# Fitting a nanobody to the surface of a bacterial RNA methyltransferase

A protein surface that mixes charged side chains, exposed backbone and small hydrophobic patches poses an awkward chemical problem. A binder must replace the water around each polar group it buries, while fitting closely enough to gain from covering the nonpolar ones. The target here, bacterial ribosomal RNA small subunit methyltransferase E, presented such a surface to a nanobody.

Target sequence: MPRFYVPEPRIEKGMLRIEGGEARHIRRVLRLRAGDEIVVFDGSGKEYEGRIVEEGSSSVVIVIRNTLSSIRESPLETTLAQSLLKGEKMDYVIQKATELGVGEIVPFFSSRSVPLLEKSTRLTRHRRWERIAAEASKQCGRGIVPKISPLQDYPEVFEKISPEPLRLIFWEEGGVRLKEVLEEKRGMKRVFFVVGPEGGFSREEIAYAKERGFIPVTLGGRILRSETASVCCLSILQYEWGDIG

Starting nanobody: QVQLVESGGGPVEAGGSLRLSCAASGRTSGIYLFAWFRQAPGKEREFLSVLNWSTGRSSIADSVKGRFTMSRDPAKITVYLQMNGLKPEDTAVYYCAASTNRRNPFPSASSTYKDWGQGTQVTVSS

Folding the sequences together gives this model.
Amino acid sequence: MPRFYVPEPRIEKGMLRIEGGEARHIRRVLRLRAGDEIVVFDGSGKEYEGRIVEEGSSSVVIVIRNTLSSIRESPLETTLAQSLLKGEKMDYVIQKATELGVGEIVPFFSSRSVPLLEKSTRLTRHRRWERIAAEASKQCGRGIVPKISPLQDYPEVFEKISPEPLRLIFWEEGGVRLKEVLEEKRGMKRVFFVVGPEGGFSREEIAYAKERGFIPVTLGGRILRSETASVCCLSILQYEWGDIG
Amino acid sequence: QVQLVESGGGPVEAGGSLRLSCAASGRTSGIYLFAWFRQAPGKEREFLSVLNWSTGRSSIADSVKGRFTMSRDPAKITVYLQMNGLKPEDTAVYYCAASTNRRNPFPSASSTYKDWGQGTQVTVSS
């Protein structure tokens, strides 16, 4: 039985209305009808199991049979700050980070990243990234859709980080091995991890992060593309303290 | 084939508490979910709670939220249903169920679960 994403659902008398693309998908692609059961998730961790009771041209109404908290979320809270990448590479990172259980993605630009986009293009890209995260959550069975922060400049990434997370920044030129950090720490619940552009970070950028408690890390002896580093680091963290492995 | 054995049921006075246990044996190495259901005479089987076996994360049905909790003991391959503030309306046969299917999206549906215990009777007197 399929899952459908309805953020901030309006529930009246135990009924939930599904509109737009999801309603069209239910009616036209899946051809579900009154009496069929479906799951709706709101992206905040609530899941609604319901039965279709009405099919309109542009909407579907369900009666809610059960409301549940999502049981597929990792015990490890992760935030990935990802330097802006070209086109499909950024989409890939968002999709795969979502599948790996990331809670928030913070896109940013820095001195060695791709050129800053025009304001209207940034909004279009942000909406695209939100859709990719939602579709990835739907496909992998998560009840949470990761938050995609507005595109930030590099200093903004560090302005509102609470003190609790383990704070890591990927830097091949002088970071310690991630393995060594993990051997020192045990049972971490929250990690904030920063991955730079293909050109890496400047020494000034690393100094800025270090002043804010970030530990520069590497993953191994081979140079990794940015999108590879992001997925690899998340996989390792979820193996160590999350729900993978 | 997984065998599930419930225990801990019985008579209890209204306002009282019981802890049900469900011990799993047999081919337990694929279990993804455990769940508790109940069935009162003349009524349909009712979902109460589900637990993700690998993480211990659980969810409780709204009808019993705040009174019932679900937990596990991984060493004994056992799940528990702690029931507090029991009411005469809680009188039912309580069933444990298990699923190995990671792709079924409906943890509250009886059809999600292929393995079921025989049930344990809970009777709440006024």

Every structure and effect described here came from computer prediction and an assessment of the modelled interface, with nothing measured in the laboratory. Residues are numbered sequentially along each chain, without an antibody numbering scheme.

In the starting model, the nanobody's CDR2 loop lay along target residues L68 to E73. In CDR3, F106 rested against the target's M1, E37, I38, V39 and E49, while Y32 of CDR1 hydrogen-bonded to the target's R72. Each trial mutated the current lead, meaning the best design up to that point, and was compared with it.

## The target strand from N66 to S69

Trial 1 made S108N in CDR3, which was predicted to destabilize the complex severely. The serine had hydrogen-bonded to the target's E49 and N66 and packed against N66. With asparagine, no reliable binding arrangement emerged. An amide can also form hydrogen bonds, but it is bulkier than a hydroxyl and may not have fitted the space. The starting design remained the current lead.

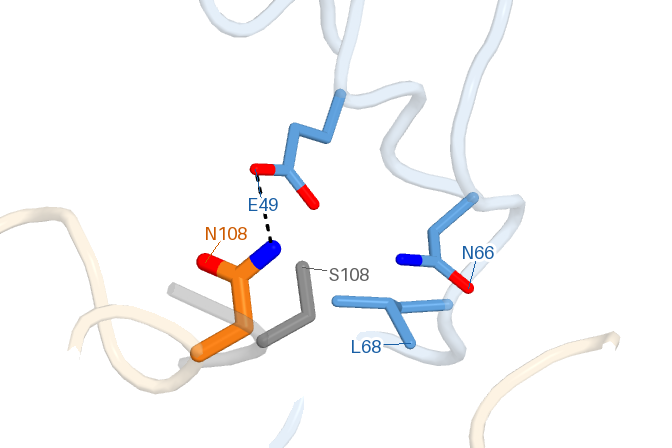
S108N beside target residues E49, N66 and L68, with the old side chain in gray, the new one in orange and the target's residues in blue. Here and below, any dashes link polar atoms that lie close in one sampled model; some don't hold up in repeat predictions, and the text doesn't count them.

In trial 2, S59M in CDR2 also brought a large predicted destabilization and was dropped. S59 had sat against the target's L68 and S69, hydrogen-bonding to the backbone of S69. The mutant could not be placed on the target with confidence. Methionine has no hydroxyl and needs more room, and either difference could have upset this close approach to the strand.

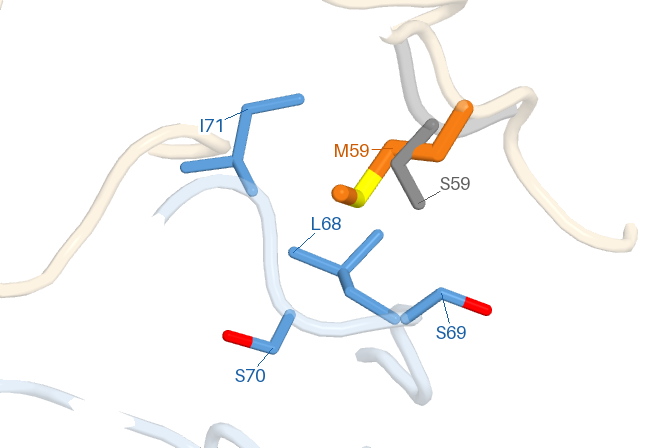
S59M with target residues L68, S69, S70 and I71.

## The loop around I71 and R72

Trial 3 combined N52L in CDR2 with N104L in CDR3, and the pair was predicted to stabilize the complex. N52 had hydrogen-bonded to the backbone of the target's I71, whereas L52 packed against I71 and R72. The backbone of N104 had bonded to R72, whereas L104 packed against R72 and the target's G141. Elsewhere, the nanobody's R57 gained a bond to the backbone of target S70, R102 lost its bond to R72, and P105 stopped packing on target M1 and R3.

Arginine carries its charge at the end of a hydrocarbon stem, so leucine can be a reasonable neighbour for it. Added packing plausibly outweighed the lost hydrogen bonds, although this trial could not divide the credit. Both leucines entered the current lead.

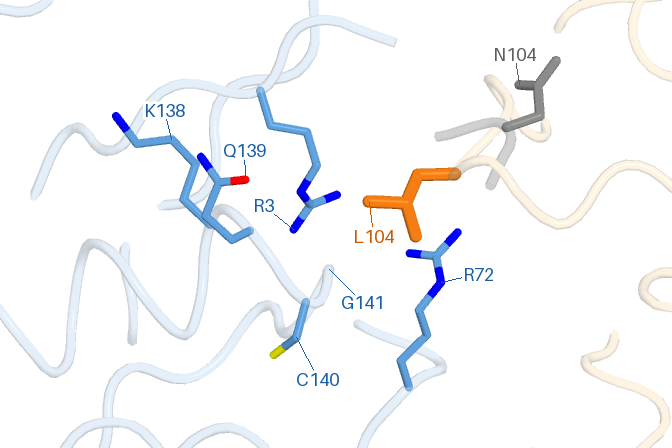
N104L among target residues R3, R72 and K138 to G141.

Trial 4 paired L33G in CDR1 with L52I, and the modelled complex was strongly destabilized. L33 had only grazed the target's I71, while L52 had packed on I71 and R72. The variant gave no dependable pose and was discarded. Glycine may have removed support within the nanobody, or isoleucine's branch near the backbone may have fitted poorly, but the two effects could not be separated.

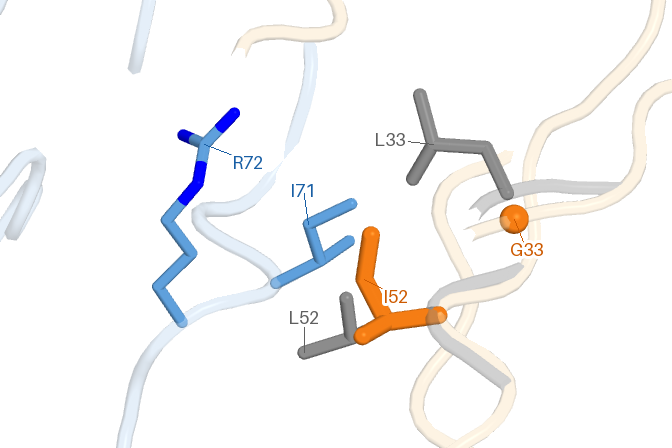
L52I and L33G, laid onto the earlier design's pose, near target residues I71 and R72.

## CDR3 and the surface from E37 to R65

Trial 5 tested S108N on the current lead with its two new leucines, and the prediction was a less stable complex. S108 had bonded to the target's E49 through both backbone and side chain, and had bonded to and packed on N66. Asparagine kept a hydrogen bond and packed against E49, but lost N66 and the backbone bond. The larger side chain seemed unable to bridge both partners, so serine stayed.

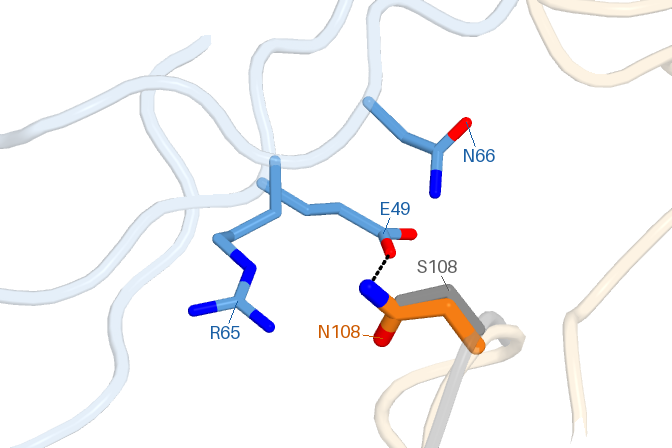
S108N near target residues E49, R65 and N66.

Trial 6 introduced A109L in CDR3, which was predicted to stabilize the complex. Alanine had made no consistent contact with the target, but leucine reached the target's R65 and packed against it. The longer side chain probably helped by covering surface that a methyl group could not reach. L109 was carried forward in the current lead.

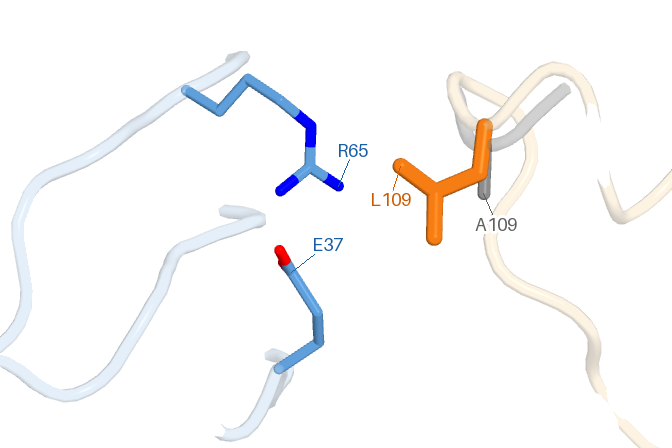
A109L beside target residues E37 and R65.

In trial 7, the reversal L104N was computed to destabilize the complex. Leucine's packing against the target's R72 and G141 disappeared, and asparagine found no lasting partner. The loop rearranged its other contacts: P105 picked up target M1 as F106 lost it, while P107 and the backbone of S108 engaged target E49. These gains apparently fell short of compensating. Because only one residue changed, the trial showed that L104 contributed in this design, and it was retained.

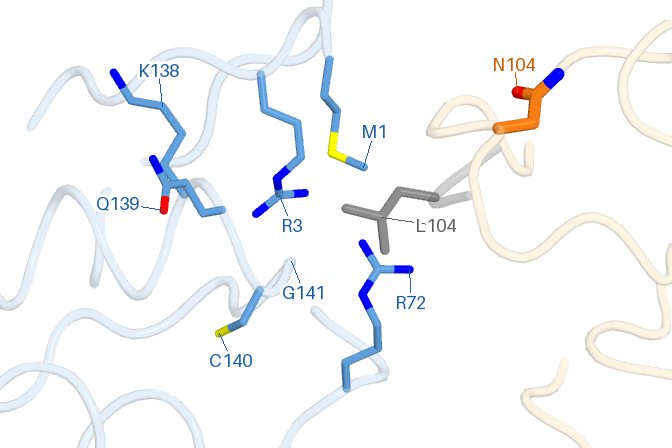
L104N with target residues M1, R3, R72 and K138 to G141.

Trial 8 joined R57W in CDR2 to F106T in CDR3, with a steep predicted loss of stability. R57 had packed on the target's I71 and E73 and bonded to the backbone of E73. F106 had covered target M1, P2, E37, I38 and V39. No trustworthy pose was found for the variant, which was rejected. Threonine is too small to replace a phenyl ring, and tryptophan lacks arginine's flexibility and charge, so either mutation could have been responsible.

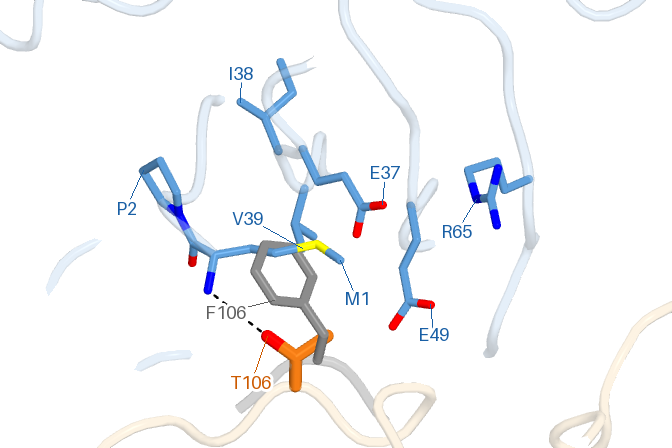
F106T facing target residues M1, P2, E37, I38, V39 and E49.

S108Q, the mutation in trial 9, was predicted to destabilize the complex greatly. Serine had hydrogen-bonded to the target's E49, R65 and N66. Glutamine kept only the bond to N66 and packed against E49 and L68, and the nanobody shifted on the target. L52 lost target I71 and R72, and R57 lost I71. The nanobody's framework residue E44 formed salt bridges with target R51 and R65, but also approached the like-charged E37. A longer side chain at 108 thus appeared to displace contacts as far away as CDR2, and the current lead was kept.

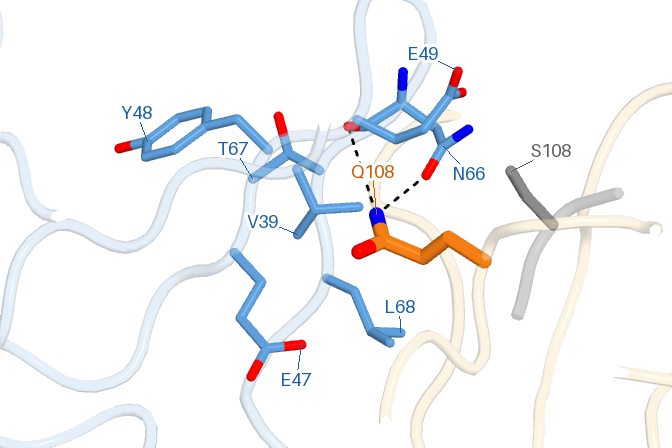
S108Q among target residues V39, E49, N66 and L68.

## The patch beside G141 and the neighbouring loops

Trial 10 made S58R in CDR2 together with L104F, and the computed complex was far less stable. Position 58 only brushed the target's I71, whether it held serine or arginine. Phenylalanine kept leucine's contacts with target R72 and G141 and added M1, R3, Q139 and C140, while L52 lost its packing on R72. Touching more residues did not make a better design. The ring may have crowded the site, though the added arginine could also have been at fault. Neither mutation was kept.

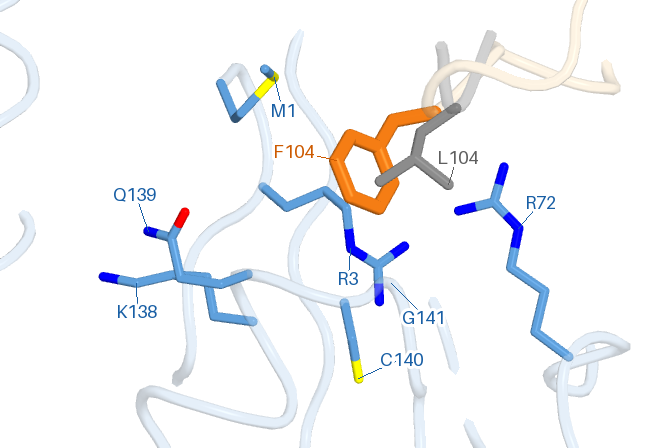
L104F with target residues M1, R3, R72, Q139, C140 and G141.

Trial 11 combined L52A and L104Y, for which the prediction was a large destabilization. Alanine still touched the target's I71 but no longer reached R72. Tyrosine left R72 and G141 to lie against target M1 and R3. The backbones of the nanobody's R102 and S108 gained bonds to target R72 and E49, respectively, and F106 lost target P2. Removing the packing on R72 from two positions at once was a plausible cause, and the pair was set aside.

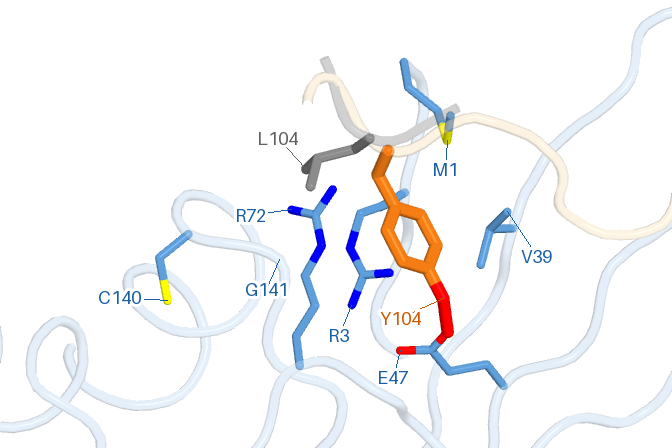
L104Y near target residues M1, R3, R72 and G141.

In trial 12, L104N with S108G left the predicted stability essentially unchanged. N104 again made no sustained contact where leucine had packed on the target's R72 and G141. Glycine gave up serine's bonds to target E49, R65 and N66, but bonded to E49 and N66 through its backbone. The nanobody's F47, P105 and F106 gained packing on target N66, P2 and E49, respectively, while F106 lost M1.

Since L104N alone had been unfavorable in this same lead, glycine seemed to offset it, perhaps by letting the backbone approach the target. This suggested that small size mattered more at 108 than the hydroxyl did. With no net gain, the current lead stood.

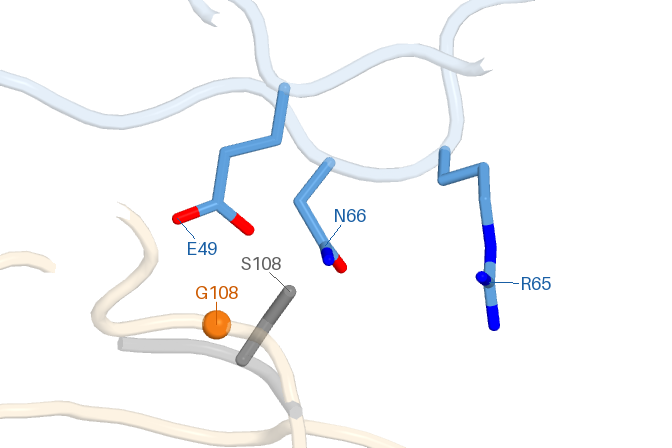
S108G beside target residues E49, R65 and N66.

Trial 13 changed one CDR3 residue, P105G, and was predicted to destabilize the complex. Proline had made only slight contact with the target's M1, and glycine made none that persisted. Both neighbours were affected, as L104 lost target G141 and F106 lost target P2. Proline's rigid ring probably helped to position those side chains, and it stayed in place.

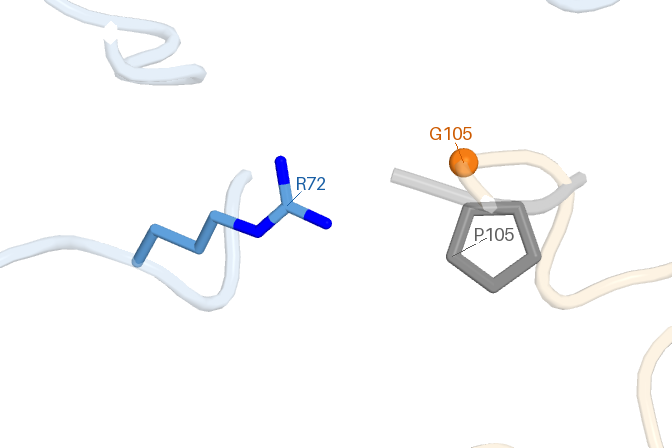
P105G with target residue R72.

## CDR3 and CDR2 around L68 and I71

Trial 14 made P107L in CDR3, which was predicted to stabilize the complex substantially. Proline had packed on the target's L68. Leucine covered both L68 and I71, and its backbone hydrogen-bonded to target E49. F106 gained packing on E49 while losing P2, and the backbone of S108 also bonded to E49.

Proline has no backbone NH, so replacing it supplies a donor that suits a nearby carboxylate. The gain probably reflected both this bond and the wider hydrophobic contact. This variant became the current lead.

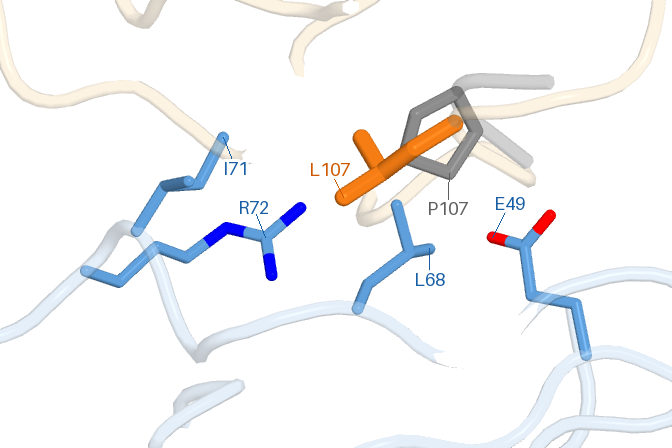
P107L among target residues E49, L68, I71 and R72.

In trial 15, R103T in CDR3 had no appreciable effect on predicted stability. Neither arginine nor threonine held a steady contact with the target, which fitted a position contributing little to the interface. The mutation was not adopted.

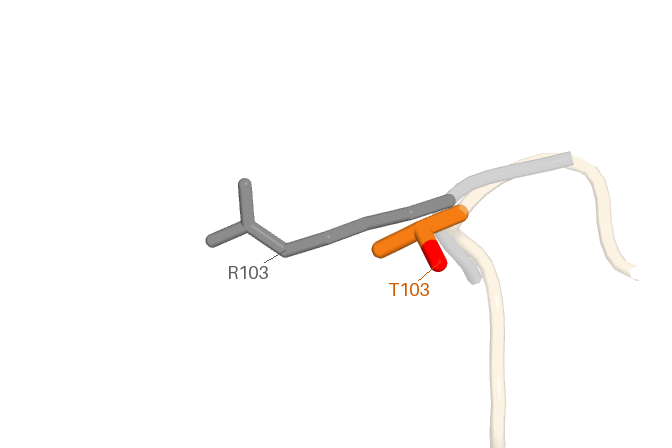
R103T, with no target residue close enough to be drawn.

Trial 16 paired L52N with L109S, and the modelled complex was about as stable as before. Asparagine lost leucine's packing on the target's R72, but still touched I71 and bonded to its backbone. Serine lost the contacts that L109 had made with target E37 and R65. Elsewhere, the nanobody's R57 bonded to the backbone of target S74, L104 reached target R3, and F106 exchanged target I38 for G50. These adjustments may have balanced the losses, suggesting that the two leucines were not indispensable in this design. Both nevertheless remained in the current lead.

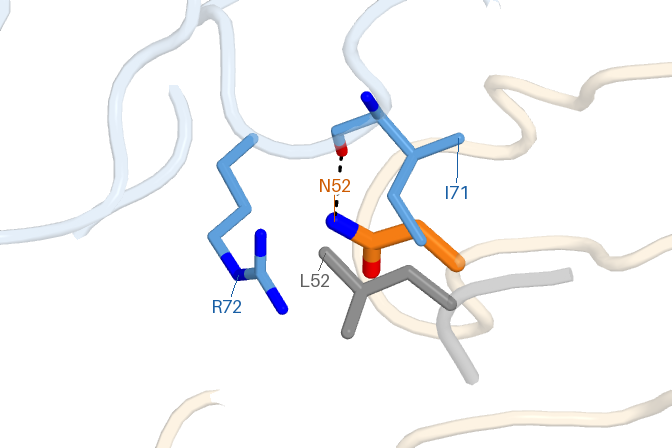
L52N beside target residues I71 and R72.

## The assembled interface

The best design overall came from trial 14 and carried N52L, N104L, P107L and A109L. Its complex was predicted to be much more stable than the starting one, and its interface was modelled with confidence.

Final nanobody: QVQLVESGGGPVEAGGSLRLSCAASGRTSGIYLFAWFRQAPGKEREFLSVLLWSTGRSSIADSVKGRFTMSRDPAKITVYLQMNGLKPEDTAVYYCAASTNRRLPFLSLSSTYKDWGQGTQVTVSS

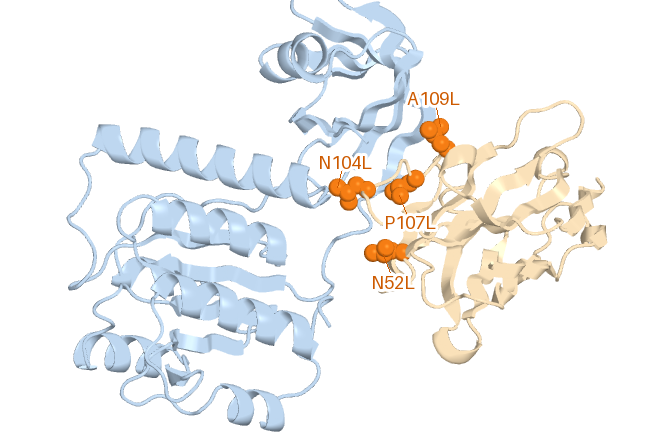
The whole final complex, with the target in pale blue, the nanobody in pale orange and the side chains that differ from the start as orange spheres.

## What this target asks of a binder

The predictions favored medium-sized hydrophobic side chains around a conserved set of polar contacts. The clearest case was leucine at nanobody position 107, covering target L68 and I71 while offering its backbone to E49. Leucine also suited 104, against target R72, C140 and G141, and 109, against E37 and R65. At 52, leucine packed on target I71 and R72, although asparagine appeared workable there too.

The modelled interface also rested on the nanobody's F106 over target M1 and E37 to V39, F47 against L68, and hydrogen bonds from Y32, R57 and S59. The predictions favored keeping proline at 105 and a very small residue, serine or possibly glycine, at 108.

They argued against asparagine or glutamine at 108, methionine at 59 and glycine at 105. Aromatic rings at 104 and threonine at 106 also warranted caution, though each was tested only alongside another mutation. Overall, the predictions favored extra bulk where it reached uncovered surface without displacing the contacts already in place.